The binder covers a surface formed mostly by loops on a RICIN domain-containing protein from an unclassified Streptomyces, where polar and charged side chains mix with hydrophobic patches. All structures and binding outcomes described here come from computation, not experiment.

Target sequence: MKQHVKPRRHRTLLTFAAATAMAALSTTSAQAAQQLPADFEINRIVNQQSGFCLEVNDGNPENGARAQQWSCAGGTSAWMRWRWEKIGPVDPNVWGGGGTVYRIRNASTNKCLEVADSRLDNGAPVQQWTCENVNTQKWILDHDPWTFRTAVLANLNSLKCLEIPDASVGSNGALAHQWTCGEGIAQKWDY

Starting binder sequence: MKKFTMPRRPPTEEDLRRAVEGFAEQAEGFLEEARETDDPEEREDALERAEFMARNARVYLEALR

Folding the sequences together gives this model.
Amino acid sequence: MKQHVKPRRHRTLLTFAAATAMAALSTTSAQAAQQLPADFEINRIVNQQSGFCLEVNDGNPENGARAQQWSCAGGTSAWMRWRWEKIGPVDPNVWGGGGTVYRIRNASTNKCLEVADSRLDNGAPVQQWTCENVNTQKWILDHDPWTFRTAVLANLNSLKCLEIPDASVGSNGALAHQWTCGEGIAQKWDY
Amino acid sequence: MKKFTMPRRPPTEEDLRRAVEGFAEQAEGFLEEARETDDPEEREDALERAEFMARNARVYLEALR
């Protein structure tokens, strides 16, 4: 009869109960974590209205080269692929919908997606620029509650959304801009 | 072609049905575009966009189950 083997785990479990309560107070949301781009993940960013890919035209290396949409077909080109560099959760006092802040870098030119000149107005151009630690080069990824892979991309400086304008959304070469966030799918992006 | 919206709230069953219908209609439009062009590059683009729209329609259809 093995009478003295029983309680080692029992005493240990009782002391760990307090640690479990502390871990619960620091809970992070588990929602959609698997659908977030991993740090340094490279993918295409596809406009949900048009089915076109976000790119820099022919990998133009210049600062100020505009972001635009173009046919994804036949293209594995690095200028329509983007590296996601994770910064962290957005401050809920800045963006009440929640989300994750990223720097988004063109895989061909190694430059950052930004709103030109830190502009705050609707229609401000979206372009590439040498990466700097500035809010206009940071983007809030805020998931559409409809799917894990559809999101708005809100500029951290302006709080406006990456958009392909309705007037041009059907065209190759349509230039991206920022616009007041709304419900239209021209502001929704699959990644 | 009629545009639909995606509110930033959890979708209702009706919202999901409208999304399925919207993406399915877009997929059909791109298939017709592919049939009507004589440019192989334009055909391939239209087919890829049709596939993208059909995939989105399926995502929302599965959400109705």

The 65-residue minibinder meets the target through an N-terminal loop and two helices. The loop lies along target D142, W146, E183 and I185, the first helix reaches Q48, Q49 and I185, and the second crosses R44, S50, S71, T147 and D190. Mutations always refer to the binder. Each variant is built on and compared with the reference, the best design so far.

## Variant 1: N56D

N56D alters a second-helix residue that only grazes target Q48 and D190. Predicted affinity falls sharply, and the starting design remains the reference. No reliable pose emerges. Aspartate has nearly the shape of asparagine, so the likely problem is a negative charge, with no hydrogen-bond donor, beside target D190.

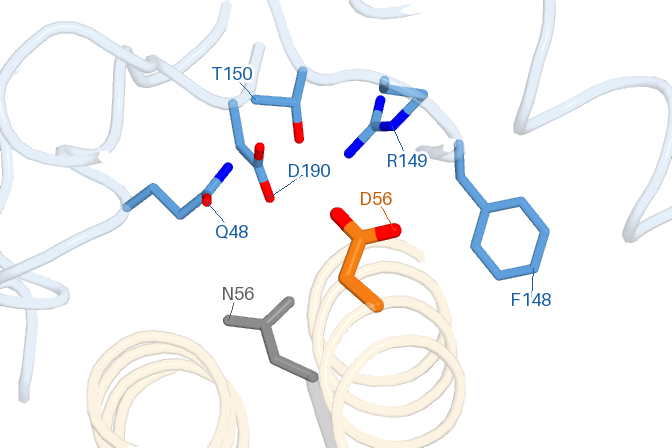
N56D near target Q48, T150 and D190, with the old side chain gray, the new one orange and target residues blue. Here and below, any dashes link polar atoms that lie close in one sampled model; the text counts only contacts that most of the models share.

## Variant 2: R8F/D45E/R49K

In the binder's loop, R8 forms a salt bridge with target D142. On the second helix, D45 hydrogen-bonds to target S71, while R49 bonds to the backbone of target S50 and rests on G51 and F52. R8F/D45E/R49K is predicted to impair binding and is dropped. The pose is uncertain. Losing the salt bridge is a plausible cause, but the three mutations cannot be separated.

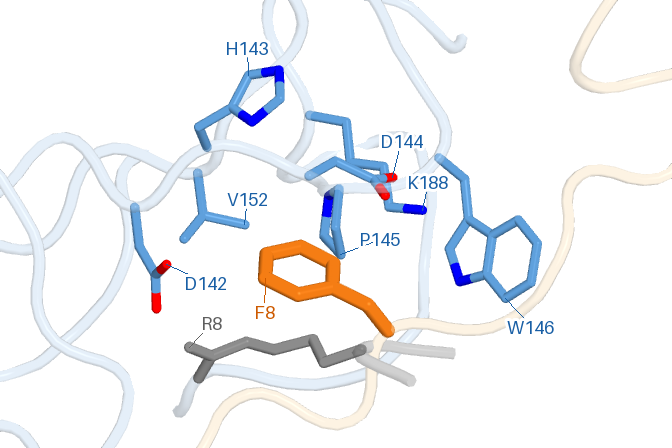
R8F near target D142, D144, W146 and K188.

## Variant 3: F4V/M6F/A19R

F4V/M6F/A19R changes two loop residues and one in the first helix. Binder F4 and M6 both lie against target I185, M6 also makes a backbone hydrogen bond with target E183, and A19 has no stable contact. Predicted affinity is higher, and this variant becomes the reference.

In a shifted pose, V4 contacts target W95 and L159, and F6 contacts W95, V152, C181 and G182. R19 reaches target W146 and I185 and bonds to the E183 backbone. The loop may have found a better hydrophobic seat, although no single mutation can be credited.

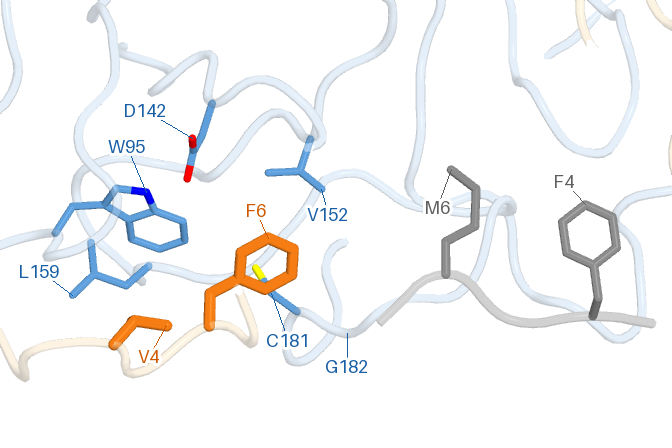
F4V and M6F near target W95, V152, L159 and C181, with the old binder overlaid on the new pose.

## Variant 4: F23V/D45E

F23V shrinks a first-helix side chain resting on target Q48 and I185, and D45E lengthens the one bonded to target S71. Computed binding goes down steeply, so neither is kept. The variant has no dependable pose. Valine may leave a gap, or glutamate may overshoot the serine; D45E is never tested alone.

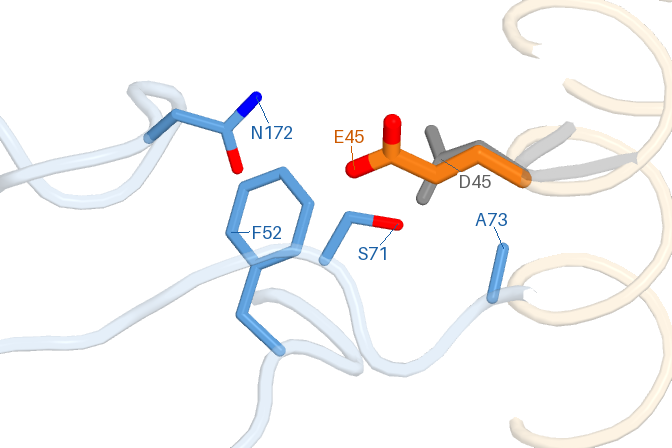
D45E near target F52, S71 and A73, with the variant overlaid on the earlier pose.

## Variant 5: K3I/R19K/E44Y

Binder K3 skims the target loop around N93, R19 contacts target W146, E183 and I185, and E44, on the second helix, lies against target A73. With K3I/R19K/E44Y, predicted affinity is essentially unchanged, and the reference stands.

I3 and K19 make only marginal contact, while Y44 still meets target A73. Binder N56 gains a hydrogen bond to target D190. The contacts of R19 appear dispensable, unless gains elsewhere mask their loss.

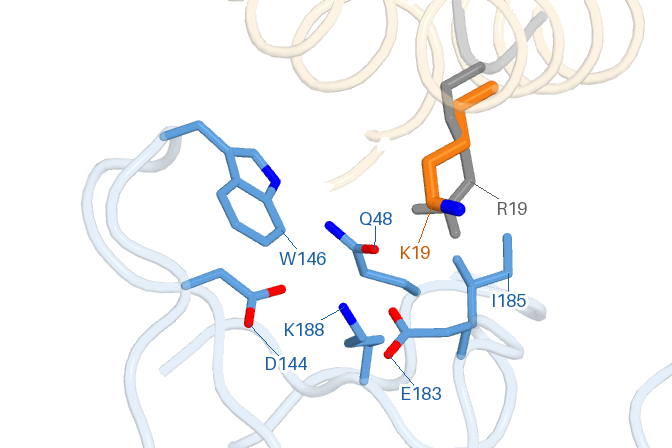
R19K near target W146, E183, I185 and K188.

## Variant 6: F23M

F23M replaces the aromatic ring lying on target Q48 and I185 with a flexible chain. Predicted affinity is lower, and phenylalanine stays. M23 retains target Q48 but loses I185, and binder D15 and R19 lose target W146. A broad, rigid ring probably spans this patch better, which also fits the result with valine.

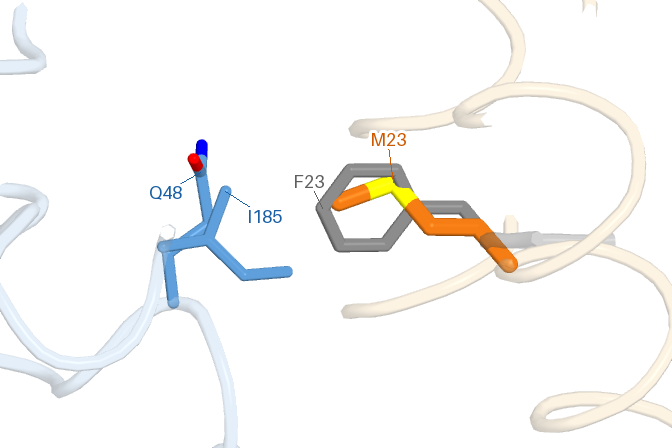
F23M beside target Q48 and I185.

## Variant 7: K3L/F52L

K3L/F52L pairs a change at the lightly engaged binder K3 with one at binder F52, a second-helix residue that covers target V46, N47, Q48, G51 and D190. The pair is predicted to impair binding severely and is discarded. No pose can be assigned with confidence. Because a similar mutation, K3I, was tolerated in variant 5, suspicion falls on the loss of the ring.

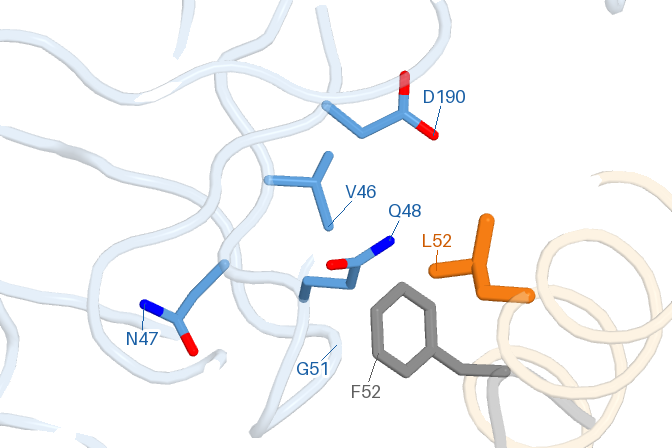
F52L near target V46, N47, Q48, G51 and D190.

## Variant 8: D15E/F52L

Here F52L accompanies D15E, which lengthens a first-helix side chain touching target W146. Predicted affinity again falls a long way, leaving the reference in place. The pose is once more unresolved. Although F52L is not isolated, its presence in both variants suggests that leucine cannot fill the space phenylalanine occupies.

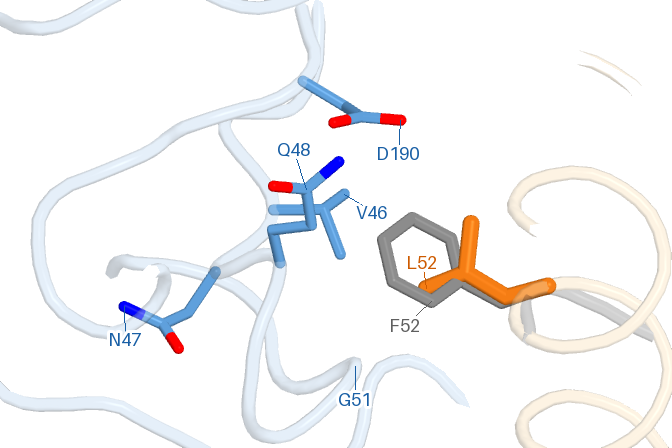
F52L near target V46, Q48 and D190, with the variant overlaid on the earlier pose.

## Variant 9: V59K

V59K puts a long, positive side chain late in the second helix, where valine contacts target T147 and R149. Predicted affinity rises greatly, and the variant takes over as the reference.

K59 forms a salt bridge with target D190, hydrogen-bonds to T150 and the F148 backbone, and lies against F148. Lysine probably succeeds by carrying an amino group to oxygen atoms that valine cannot bond with. Binder R8 also gains contacts with target D142 and V152.

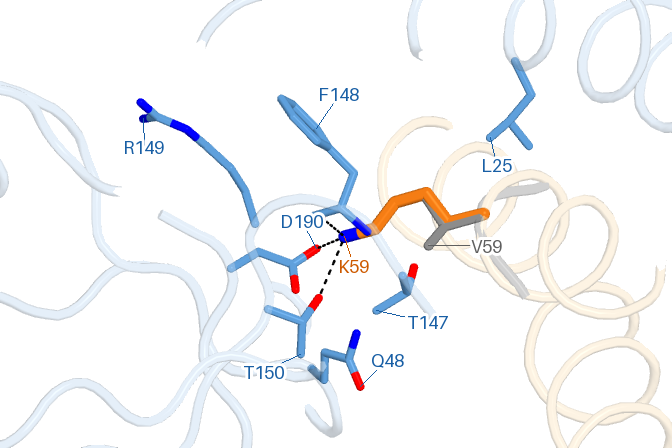
V59K near target F148, T150 and D190, with the old binder overlaid on the new pose.

## Variant 10: R8N

Binder R8 now forms salt bridges with target D142, D144 and E183, bonds to the D142 backbone and touches V152, despite the nearby positive charge of target K188. With R8N, computed binding goes down, so arginine is retained. N8 holds no lasting contact. A short, neutral side chain seems unable to engage this acidic cluster.

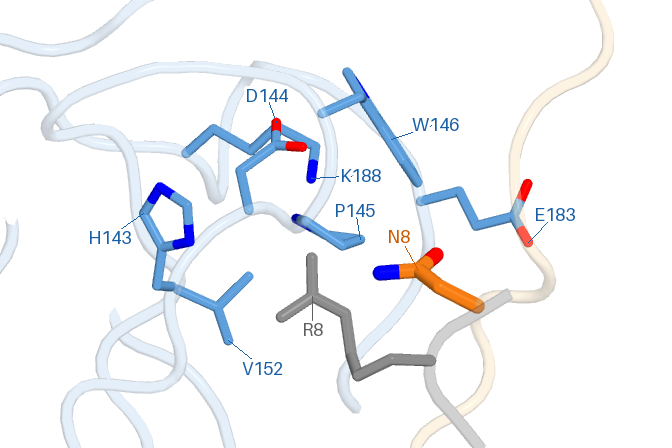
R8N near target D144, V152, E183 and K188.

## Variant 11: N56Y

N56Y enlarges a residue that, in the current reference, hydrogen-bonds to target Q48 and D190. Predicted affinity is much lower, and the mutation is set aside.

Y56 bonds to the backbones of target R44 and Y191 and contacts V46, D190 and Y191, but the pose shifts and binder R8 loses its salt bridge with target D144. Together with N56D, this suggests a site suited to a compact, neutral amide.

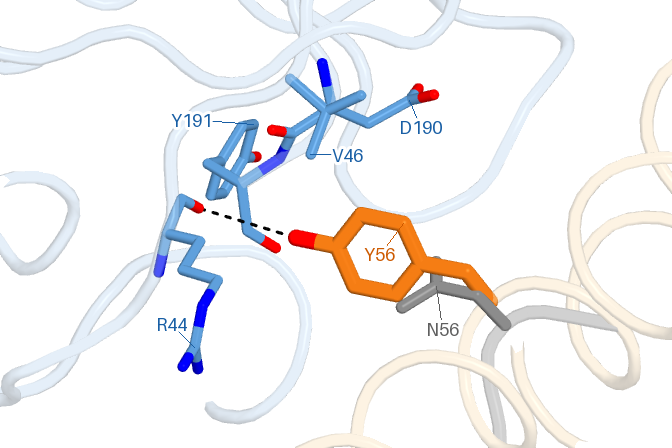
N56Y near target R44, V46, D190 and Y191, with the old binder overlaid on the new pose.

## Variant 12: R49P

R49P places proline in the second helix, removing an arginine that bonds to the backbone of target S50 and rests on G51 and F52. Computed binding stays about level, and the reference is unchanged.

The binder repositions, with P49 against target R44 and G74. Binder K3 and V4 gain contacts with target G96, while R8 loses some with D142 and V152. These changes may offset one another, though the contacts do not explain why a residue that usually disrupts helices is tolerated.

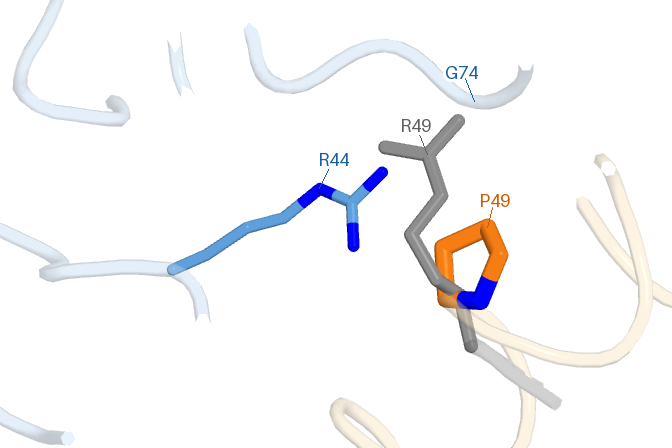
R49P near target R44 and G74, with the old binder overlaid on the new pose.

## Variant 13: R8M/E32G/E48R

R8M/E32G/E48R alters the arginine at the acidic cluster, a first-helix glutamate with no stable target contact, and binder E48. This second-helix residue forms a salt bridge with target R44, contacts C72 and A73, and bonds to the A73 backbone. Predicted affinity falls heavily, and none of the mutations is carried forward.

In the altered pose, M8 and G32 make no steady contact, and R48 only brushes target S71 to G74. Lost salt bridges, repulsion from target R44 and a helix loosened by glycine could all contribute.

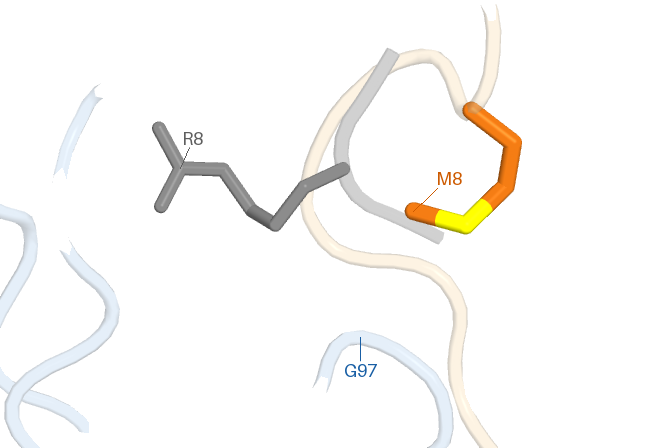
R8M with target G97, showing the old binder overlaid on the new pose.

## Variant 14: K59F

K59F substitutes an aromatic ring for the lysine bonded to target F148, T150 and D190. Computed binding goes down by a wide margin, so lysine remains. F59 still lies against target F148 but makes none of the polar bonds. As with valine, hydrophobic contact appears to be a poor substitute for the charged amino group.

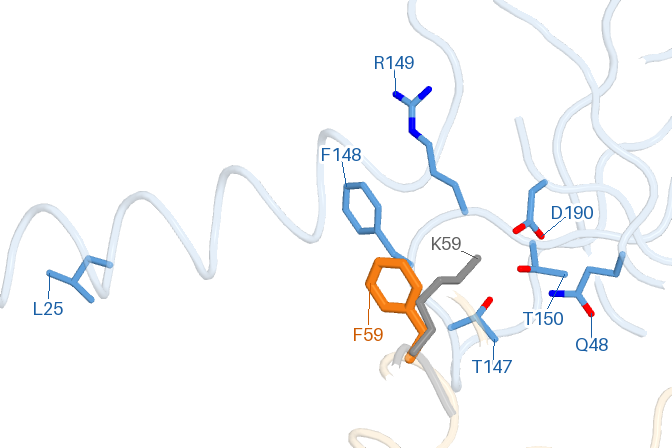
K59F near target F148, T150 and D190.

## Variant 15: R9M/E48Y

Binder R9, in the loop, only grazes target W146 and E183, whereas E48 pairs with target R44 and lies on C72 and A73. R9M/E48Y is predicted to improve binding and becomes the reference.

M9 stays marginal, while Y48 hydrogen-bonds to target R44 and keeps the contacts with C72 and A73. Binder K59 also gains target T147. Tyrosine may help by combining a broad surface with a polar tip, but its effect is not separated from that of R9M.

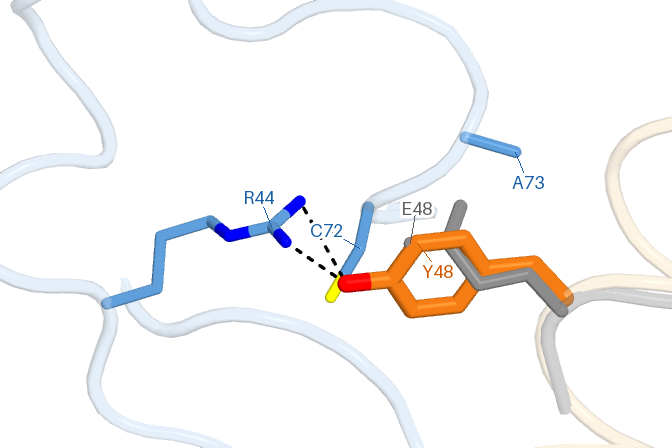
E48Y beside target R44, C72 and A73.

## Variant 16: R8N

R8N is applied to the updated reference, in which arginine still bridges target D142, D144 and E183. Predicted affinity is lower, and the mutation is not adopted. N8 again has no stable contact, and binder V4 loses a backbone hydrogen bond with target V94. The repeated result supports a need for length and positive charge here.

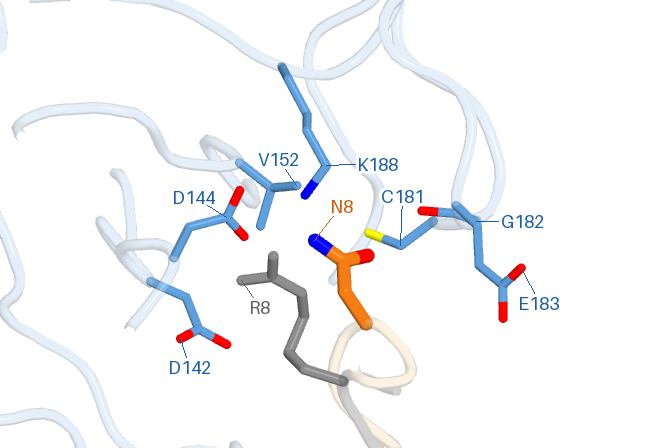
R8N near target D142, D144, E183 and K188.

## The resulting design

The best design overall is variant 15, which carries F4V/M6F/R9M/A19R/E48Y/V59K. Its predicted affinity is far higher than that of the starting binder, and its interface is modelled with confidence.

Final binder sequence: MKKVTFPRMPPTEEDLRRRVEGFAEQAEGFLEEARETDDPEEREDALYRAEFMARNARKYLEALR

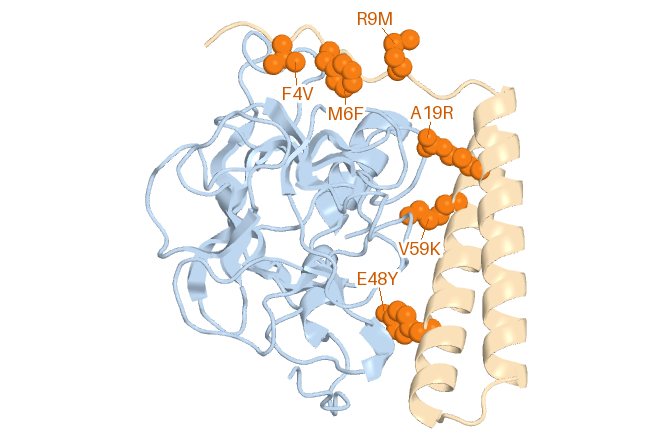
The final complex, with the target pale blue, the binder pale orange and side chains that differ from the start as orange spheres.

The predictions favor two long, positive side chains on the binder: K59 for target D190, T150 and the F148 backbone, and R8 for target D142, D144 and E183. They also favor a small, neutral N56 between target Q48 and D190, and phenylalanine at binder position 23, over target Q48 and I185, and probably at 52, over target V46 and G51.

With support only from combined mutations, they favor hydrophobic V4 and F6 against target W95, L159 and C181, and Y48 beside target R44. Binder positions 3, 19, 44 and 49 appear more permissive.

The changes to avoid are loss of charge at binder positions 8 and 59, an acid or a bulky ring at 56, and non-aromatic replacements at 23 and 52. D45E and E48R also warrant caution, since each appears only in combinations with lower predicted affinity.